Engineer: The target is a DUF2188 domain-containing protein from Mycobacteriaceae: MTTKWDVVVIEPTDPGITKPSDEELQATTIDGADEADARQIYADRLRATENRPHTAVQLRCEGRIIEHWPPR

The starting nanobody, numbered sequentially along its chain, is: QVQLVESGGGLVQAGGSLRLSCAASGSVGRVINVGWYRQAPGKQRDFLAVIVRGGGADYADSVKGRFTISRDNAKNTAYLQMNSLKVEDTAVYYCAALILNGPPKVYWGQGTQVTVSS

In silico complex, binder last:
Amino acid sequence: MTTKWDVVVIEPTDPGITKPSDEELQATTIDGADEADARQIYADRLRATENRPHTAVQLRCEGRIIEHWPPR
Amino acid sequence: QVQLVESGGGLVQAGGSLRLSCAASGSVGRVINVGWYRQAPGKQRDFLAVIVRGGGADYADSVKGRFTISRDNAKNTAYLQMNSLKVEDTAVYYCAALILNGPPKVYWGQGTQVTVSS
């Protein structure tokens, strides 16, 4: 039995856009091997938001959002 | 230990301005991003703005053009300049910061009340 953990990165398709619409965003899913790996991927993607004001990052378990940047 | 403290809230007449501050103190590492939020009684918490360490910002449509987020990295402080305030801007305003001190972690302030009277 394997619980699925992943990270979703949501960001503009064109990095030069200052205010993208939802239609100009893309989502990339990065599967974790387990919870610990997914949490490390999430931490790495959080660090990468340092210069990406339009990027959201989600940590998910079985498709449910566990953590979200920006926080809600 | 990291603490975020909001300040600058208060009572202001509609059309007026306020500047909120969010200062990080304690064993503060690298403050990556800072966001502002608000919550009025009986409503869900609303995202307002986020500023990343490099200075780029994003805004909710509801405040665009009236609110400006900024930061002073040397002071570990972020600001929200609020102009043309309306009664519907009345809420408790919160800051949240993504801080790298070991693993990245989100910290929240206690909130500051903003009341806009007509």
């Amino acid at each position: 039995m394997t619980t699925k953990w992943d990270v979703v990165v949501i960001e503009p398709t064109d990095p030069g856009i200052t205010k993208p619409s939802d239609e100009e965003l893309q989502a990339t899913t990065i599967d974790g091997a387990d919870e610990a790996d997914a949490r490390q991927i999430y931490a790495d993607r959080l660090r990468a938001t340092e210069n990406r004001p339009h990027t959201a990052v989600q940590l998910r378990c079985e498709g449910r959002i566990i953590e979200h940047w920006p926080p809600r | 230990q990291v603490q975020l403290v909001e300040s600058g809230g208060g009572l202001v007449q509609a059309g007026g301005s306020l500047r909120l501050s969010c200062a990080a103190s304690g064993s503060v590492g690298r403050v990556i991003n800072v966001g502002w939020y608000r919550q009025a009684p009986g409503k869900q918490r609303d995202f307002l703005a986020v500023i990343v360490r490099g200075g780029g910002a994003d805004y909710a449509d509801s405040v665009k053009g009236r609110f400006t987020i900024s930061r002073d990295n040397a002071k570990n402080t972020a600001y929200l300049q609020m102009n043309s305030l309306k009664v519907e801007d009345t809420a408790v305003y919160y800051c949240a910061a993504l801080i790298l001190n070991g693993p990245p972690k989100v910290y929240w302030g206690q909130g500051t009340q903003v009341t806009v009277s007509s």

Where does it sit?

Analyst: On a helical stretch of the target that includes Leu46, Arg47, Thr49 and Glu50, the following loop with Pro53 and His54, and the chain's end around Trp69 and Pro71. All three CDRs and some framework residues take part. Every structure and binding effect here is computed, not measured. Each variant is compared with the parent, the best design up to that point.

Engineer: What about Arg30 to Gln in CDR1 with Asp58 to Asn in CDR2? Arg30 forms a salt bridge with target Glu50, and Asp58 hydrogen-bonds to and packs against target His54.

Analyst: Predicted binding is stronger, and this becomes the parent. Gln30 makes no steady contact, but binder Arg53 takes over the salt bridge. Asn58 keeps its hold on His54 and also packs against target Pro53. That handover may offset the loss of Arg30, though neither change can be credited alone.

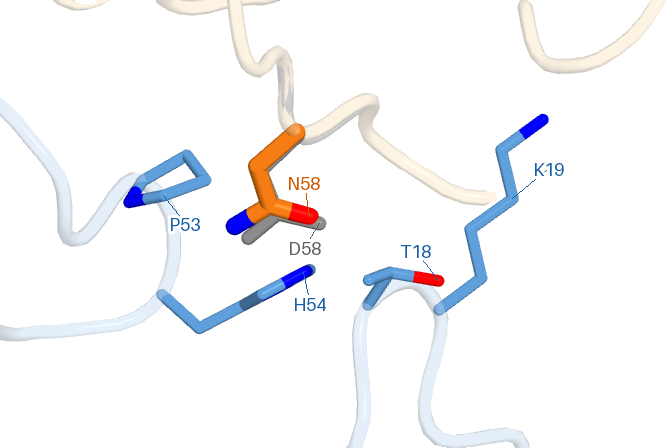
Asp58 to Asn near target Pro53 and His54, with the old side chain gray, the new one orange and target residues blue. Throughout, dashed lines are the polar contacts of just the one model drawn; the discussion ignores those that don't recur across predictions.

Engineer: Take Val52 to Asn and Gly54 to Ser in CDR2, plus Pro104 to Leu in CDR3. Val52 rests on target Glu50, Asn51 and Pro53, Gly54 shares a backbone hydrogen bond with Glu50, and Pro104 lies against target Ala43, Leu46 and Arg47.

Analyst: It comes out far behind in the prediction, with no reliable placement on the target. Two contact patches are altered at once, so the cause is unclear.

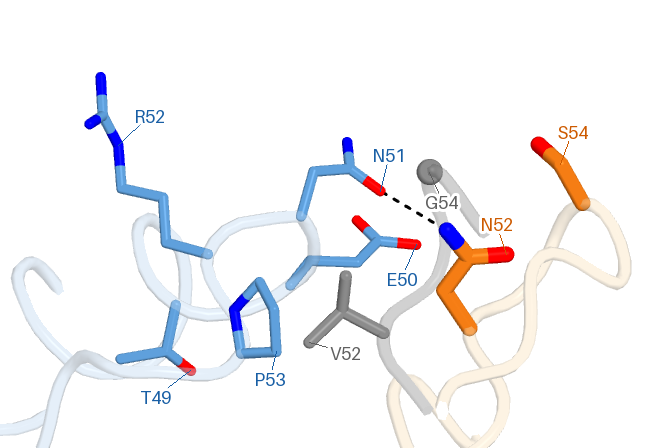
Val52 to Asn and Gly54 to Ser beside target Glu50, Asn51 and Pro53.

Engineer: And Asn33 to Asp in CDR1 with Gly56 to Thr in CDR2? Asn33 hydrogen-bonds to target Thr49 and packs on Trp69, while Gly56 grazes target Pro53.

Analyst: Predicted affinity decreases sharply, and the binding mode becomes uncertain. A negative charge near target Trp69 and Glu50 could be costly, as could added bulk at binder position 56.

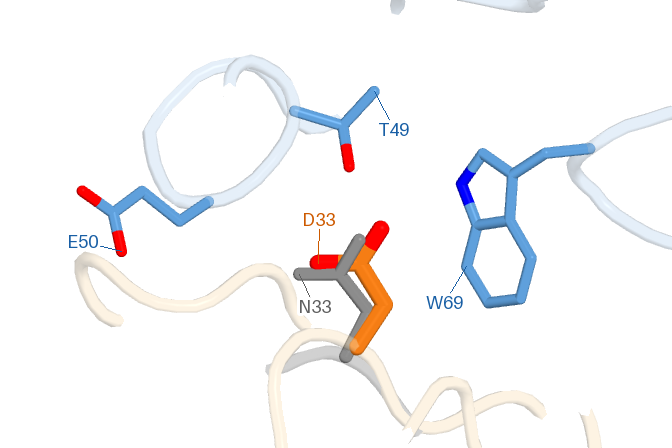
Asn33 to Asp, laid onto the parent's pose, with target Thr49, Glu50 and Trp69.

Engineer: In CDR3, Leu98 packs against target Leu46 and Trp69. What does Leu98 to Glu do?

Analyst: Predicted binding is much weaker, and no dependable complex emerges. The likely reason is that a carboxylate gives up water on entering this hydrophobic patch and gets little back.

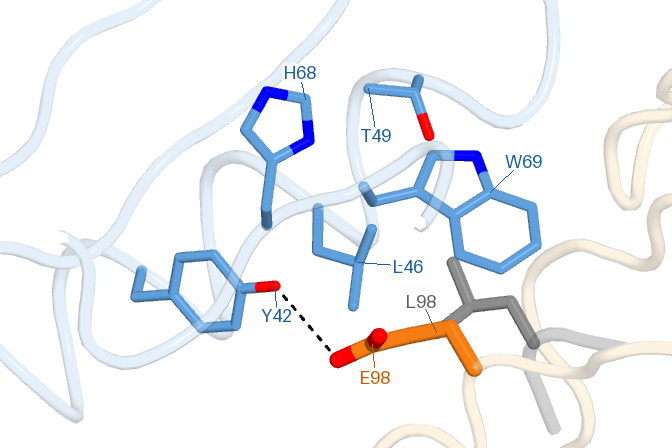
Leu98 to Glu among target Tyr42, Leu46 and Trp69.

Engineer: Suppose we combine Val52 to Ala, Gly54 to Pro and Leu98 to Val. These positions meet target Glu50 to Pro53, the Glu50 backbone, and the Leu46 and Trp69 patch, respectively.

Analyst: The variant falls far behind in the prediction and has no convincing pose. Alanine and valine offer less packing surface than the residues they replace, and proline has no backbone NH to donate. Any of these could contribute.

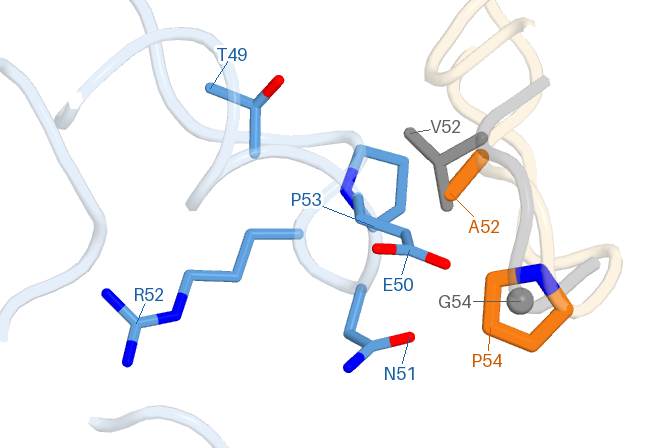
Val52 to Ala and Gly54 to Pro beside target Glu50, Asn51 and Pro53.

Engineer: How about Ile32 to Asp, Val50 to Phe and Leu98 to Asp? Ile32 in CDR1 leans on target Glu50, Val50 in CDR2 brushes target Pro53 and Trp69, and Leu98 covers the hydrophobic patch.

Analyst: There is a large decrease in predicted affinity, with no trustworthy pose. Asp98 plausibly repeats the problem of Glu98, but Asp32 might also repel target Glu50, and Phe50 might crowd the interface.

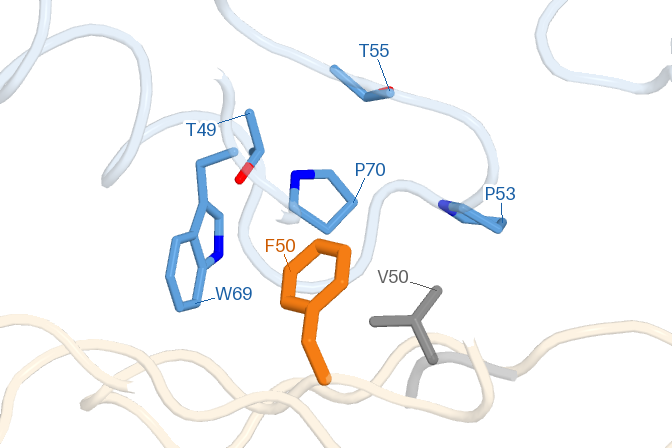
Val50 to Phe near target Pro53, Trp69 and Pro70.

Engineer: Leu100 in CDR3 packs against target Arg47. What happens with Leu100 to Val?

Analyst: Predicted binding is essentially unchanged, so the parent stays. Valine scarcely reaches Arg47, while the backbone of binder Gly102 gains a hydrogen bond to it. The loss and gain may cancel.

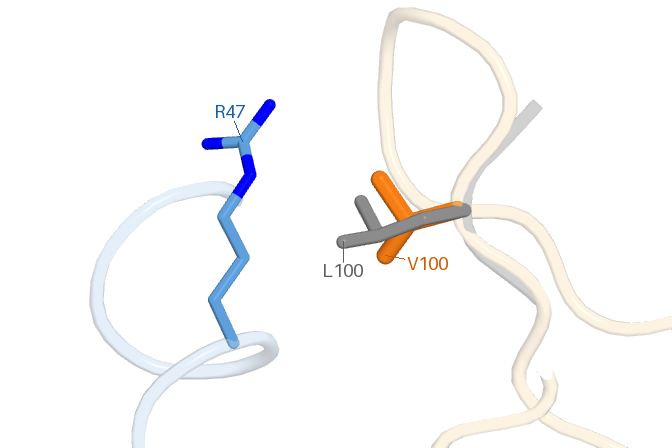
Leu100 to Val next to target Arg47.

Engineer: And Pro103 to Lys? That CDR3 proline only lightly touches target Arg47.

Analyst: It comes out behind in the prediction. Lys103 finds no lasting contact. So little is lost directly that the cost may come from a floppier loop, or from a positive charge near Arg47.

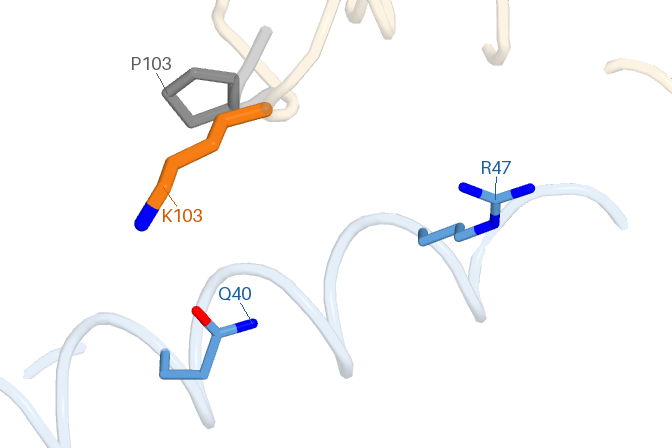
Pro103 to Lys with target Gln40 and Arg47.

Engineer: What about Val52 to Asn by itself, where valine packs on target Glu50, Asn51 and Pro53?

Analyst: Predicted binding is far weaker, and the nanobody has no well-defined placement. This change alone could account for the earlier result with Ser54 and Leu104. Valine's branched, nonpolar shape probably fits against the target loop in a way a polar amide cannot.

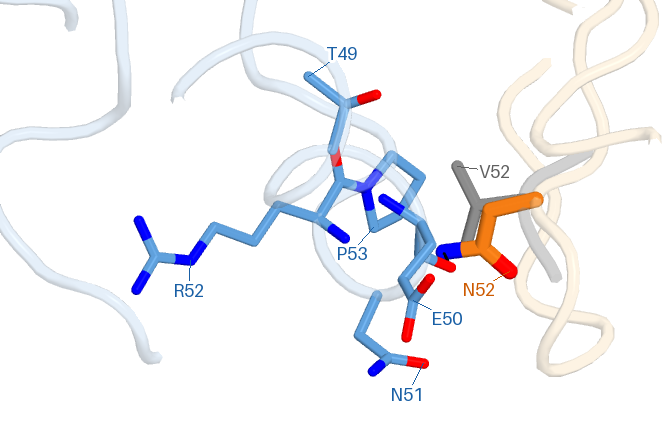
Val52 to Asn against target Glu50, Asn51 and Pro53.

Engineer: Back at the leucine resting on target Arg47, how does Leu100 to Glu fare?

Analyst: Predicted affinity increases, making this the new parent. Glu100 still packs against Arg47 and adds a salt bridge. Binder Ile32 now also touches Arg47 and Val50 packs on target Trp69, although framework Lys64 sits near the like-charged target Lys19. The salt bridge is the probable gain: unlike Glu98, this acid has a positive partner.

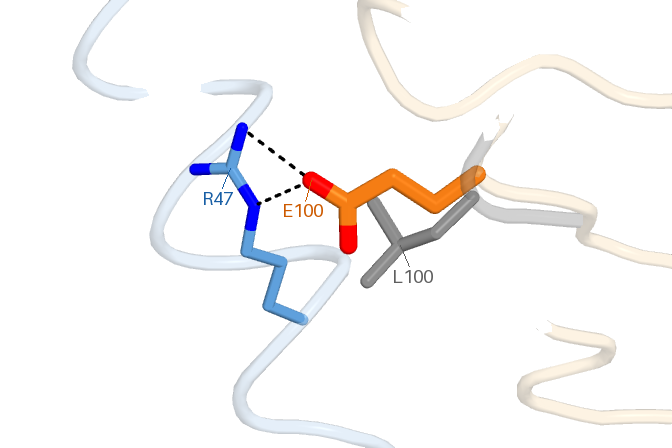
Leu100 to Glu facing target Arg47.

Engineer: Now Val31 to Ile, Asn33 to Ala and Glu100 to Asp. Val31 in CDR1 has no steady contact, Asn33 meets target Thr49 and Trp69, and Glu100 pairs with target Arg47.

Analyst: This comes out ahead in the prediction, and all three carry forward. Ile31 still has no steady contact. Ala33 gives up the Thr49 hydrogen bond but stays against Trp69, and Asp100 keeps the salt bridge without the packing. Binder Val52 gains packing on Thr49, while Val50 loses it on Trp69. A smaller residue 33 may let the surfaces settle together, but no change is isolated.

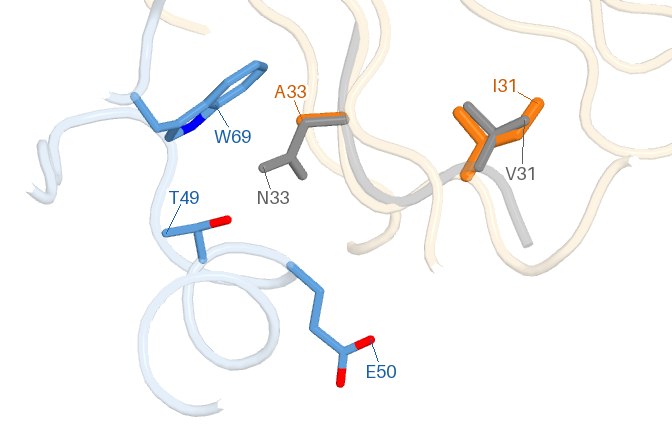
Asn33 to Ala and Val31 to Ile near target Thr49, Glu50 and Trp69.

Engineer: Consider Gly54 to Gln, Leu98 to Met and Asp100 to Arg. The old residues contact the target's Glu50 backbone, Leu46 and Trp69, and Arg47, respectively.

Analyst: Predicted binding weakens greatly, leaving no credible pose. Arg100 is a natural suspect, since it replaces attraction to Arg47 with repulsion, but the other changes may share the cost.

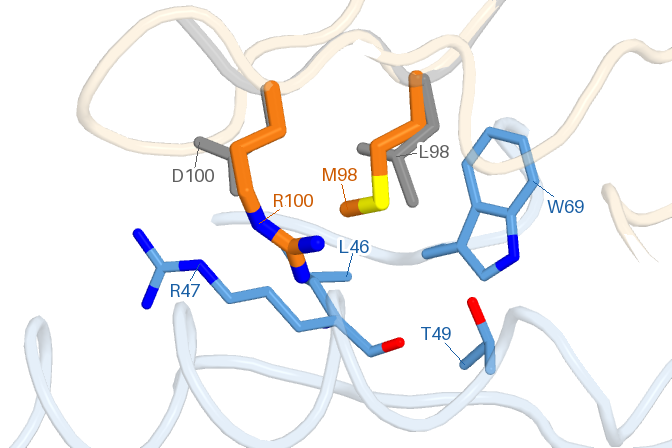
Leu98 to Met and Asp100 to Arg, laid onto the parent's pose, with target Leu46, Arg47 and Trp69.

Engineer: What of Ile32 to Leu, Val52 to Asn and Gly54 to Ser? Ile32 touches target Arg47 and Glu50, Val52 spans target Thr49, Glu50, Asn51 and Pro53, and Gly54 bonds to the Glu50 backbone.

Analyst: The prediction puts it far behind. Leu32 keeps only Arg47. Asn52 and Ser54 both hydrogen-bond to the Glu50 backbone, but Asn52 packs against Glu50 alone. Given the earlier single change, the new hydrogen bonds probably cannot repay valine's broad packing.

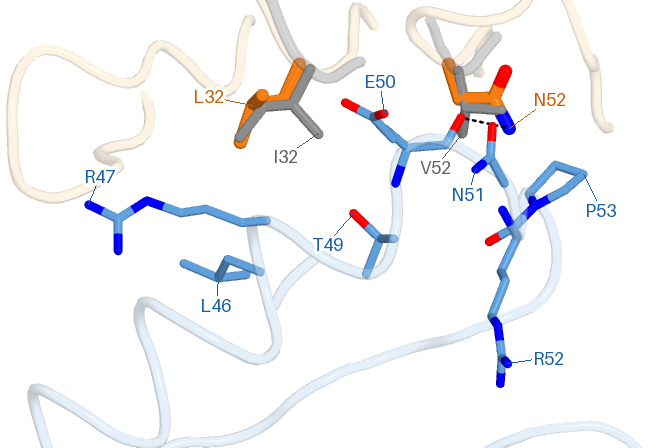
Val52 to Asn and Ile32 to Leu with target Arg47, Thr49, Glu50 and Pro53.

Engineer: And Gly56 to Asn with Asp100 to Glu? Gly56 just skims target Pro53, and Asp100 pairs with target Arg47.

Analyst: Predicted affinity decreases steeply. Asn56 packs on Pro53, and Glu100 both packs and pairs with Arg47, while binder Val52 loses target Thr49. Those contacts hardly explain so large a drop. Glu100 was favorable earlier, which casts suspicion on Asn56 without proving it responsible.

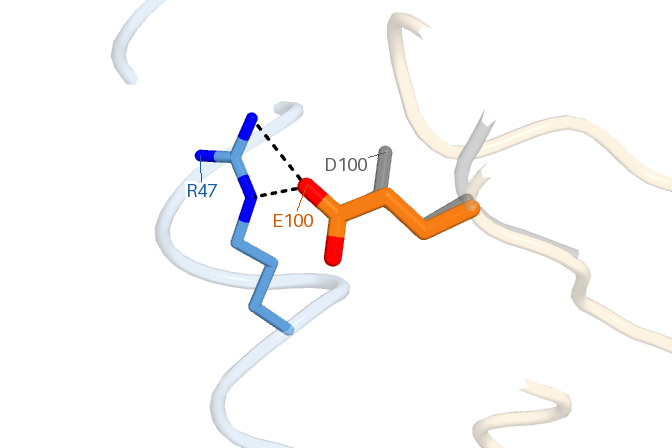
Asp100 to Glu beside target Arg47.

Engineer: How does Ile32 to Val do, where isoleucine lies against target Arg47 and Glu50?

Analyst: It comes out level in the prediction and is not kept. Val32 holds both contacts, and binder Asp100 gains packing on Arg47. Isoleucine's extra carbon seems dispensable.

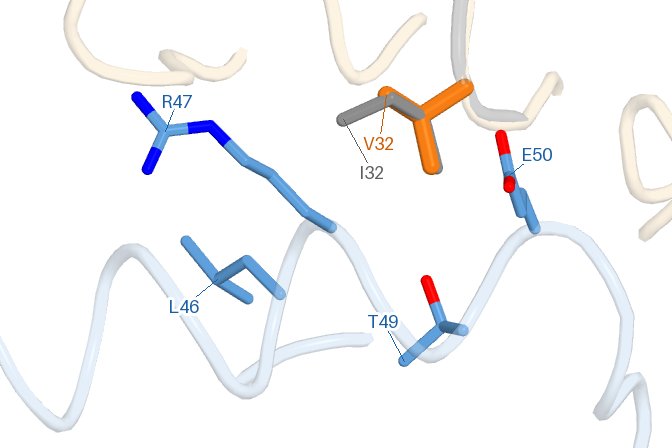
Ile32 to Val near target Arg47 and Glu50.

Engineer: And Gly54 to Asn alone, at the backbone hydrogen bond to target Glu50?

Analyst: Predicted binding is about the same, so the parent stands. Asn54 preserves that bond, and also hydrogen-bonds to and packs against target Asn51. Glycine thus appears not to be essential, and the new bond may merely replace one to water.

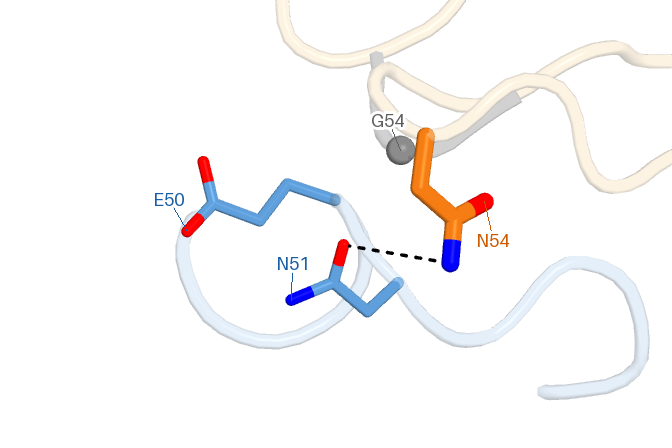
Gly54 to Asn with target Glu50 and Asn51.

Engineer: Which design is best overall?

Analyst: The one carrying Arg30 to Gln, Val31 to Ile, Asn33 to Ala, Asp58 to Asn and Leu100 to Asp. Its predicted binding is far stronger than the starting design's, with a confidently modelled interface. Its sequence is: QVQLVESGGGLVQAGGSLRLSCAASGSVGQIIAVGWYRQAPGKQRDFLAVIVRGGGANYADSVKGRFTISRDNAKNTAYLQMNSLKVEDTAVYYCAALIDNGPPKVYWGQGTQVTVSS

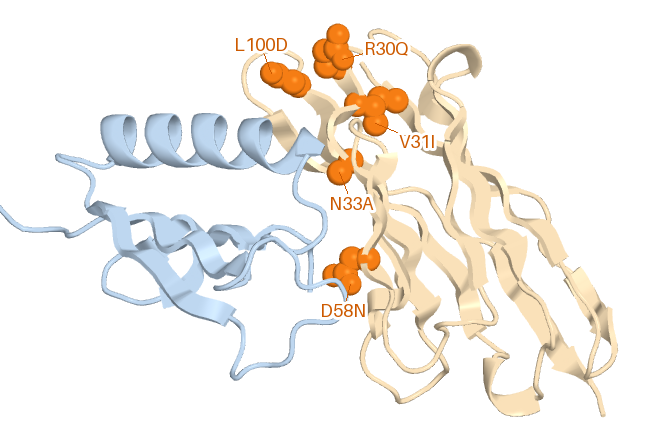
The final complex, with the target pale blue, the binder pale orange and side chains that differ from the start as orange spheres.

Engineer: So what does this target want from a binder?

Analyst: The predictions favor a nonpolar core with charges paired at its edges. Binder Leu98 covers target Leu46 and Trp69, Val52 fits against target Thr49, Glu50, Asn51 and Pro53, and position 32 suits isoleucine or valine. An acid at binder position 100 pairs with target Arg47, and binder Arg53 pairs with target Glu50. Ala33 against target Trp69 and Asn58 against target His54 belong to favored combinations, though neither is isolated.

Binder Pro104 on the target helix, and Tyr37, Arg45, Val106 and Trp108 around target Pro71 and Arg72, complete the interface, but their individual worth is untested.

The predictions argue against an acid at binder position 98, asparagine at 52 and lysine in place of Pro103. Less certainly, they disfavor a positive charge at 100, an acid at 32 or 33, and replacing Gly56. Extra hydrogen bonds bring no assured gain in predicted affinity, especially when they cost nonpolar packing.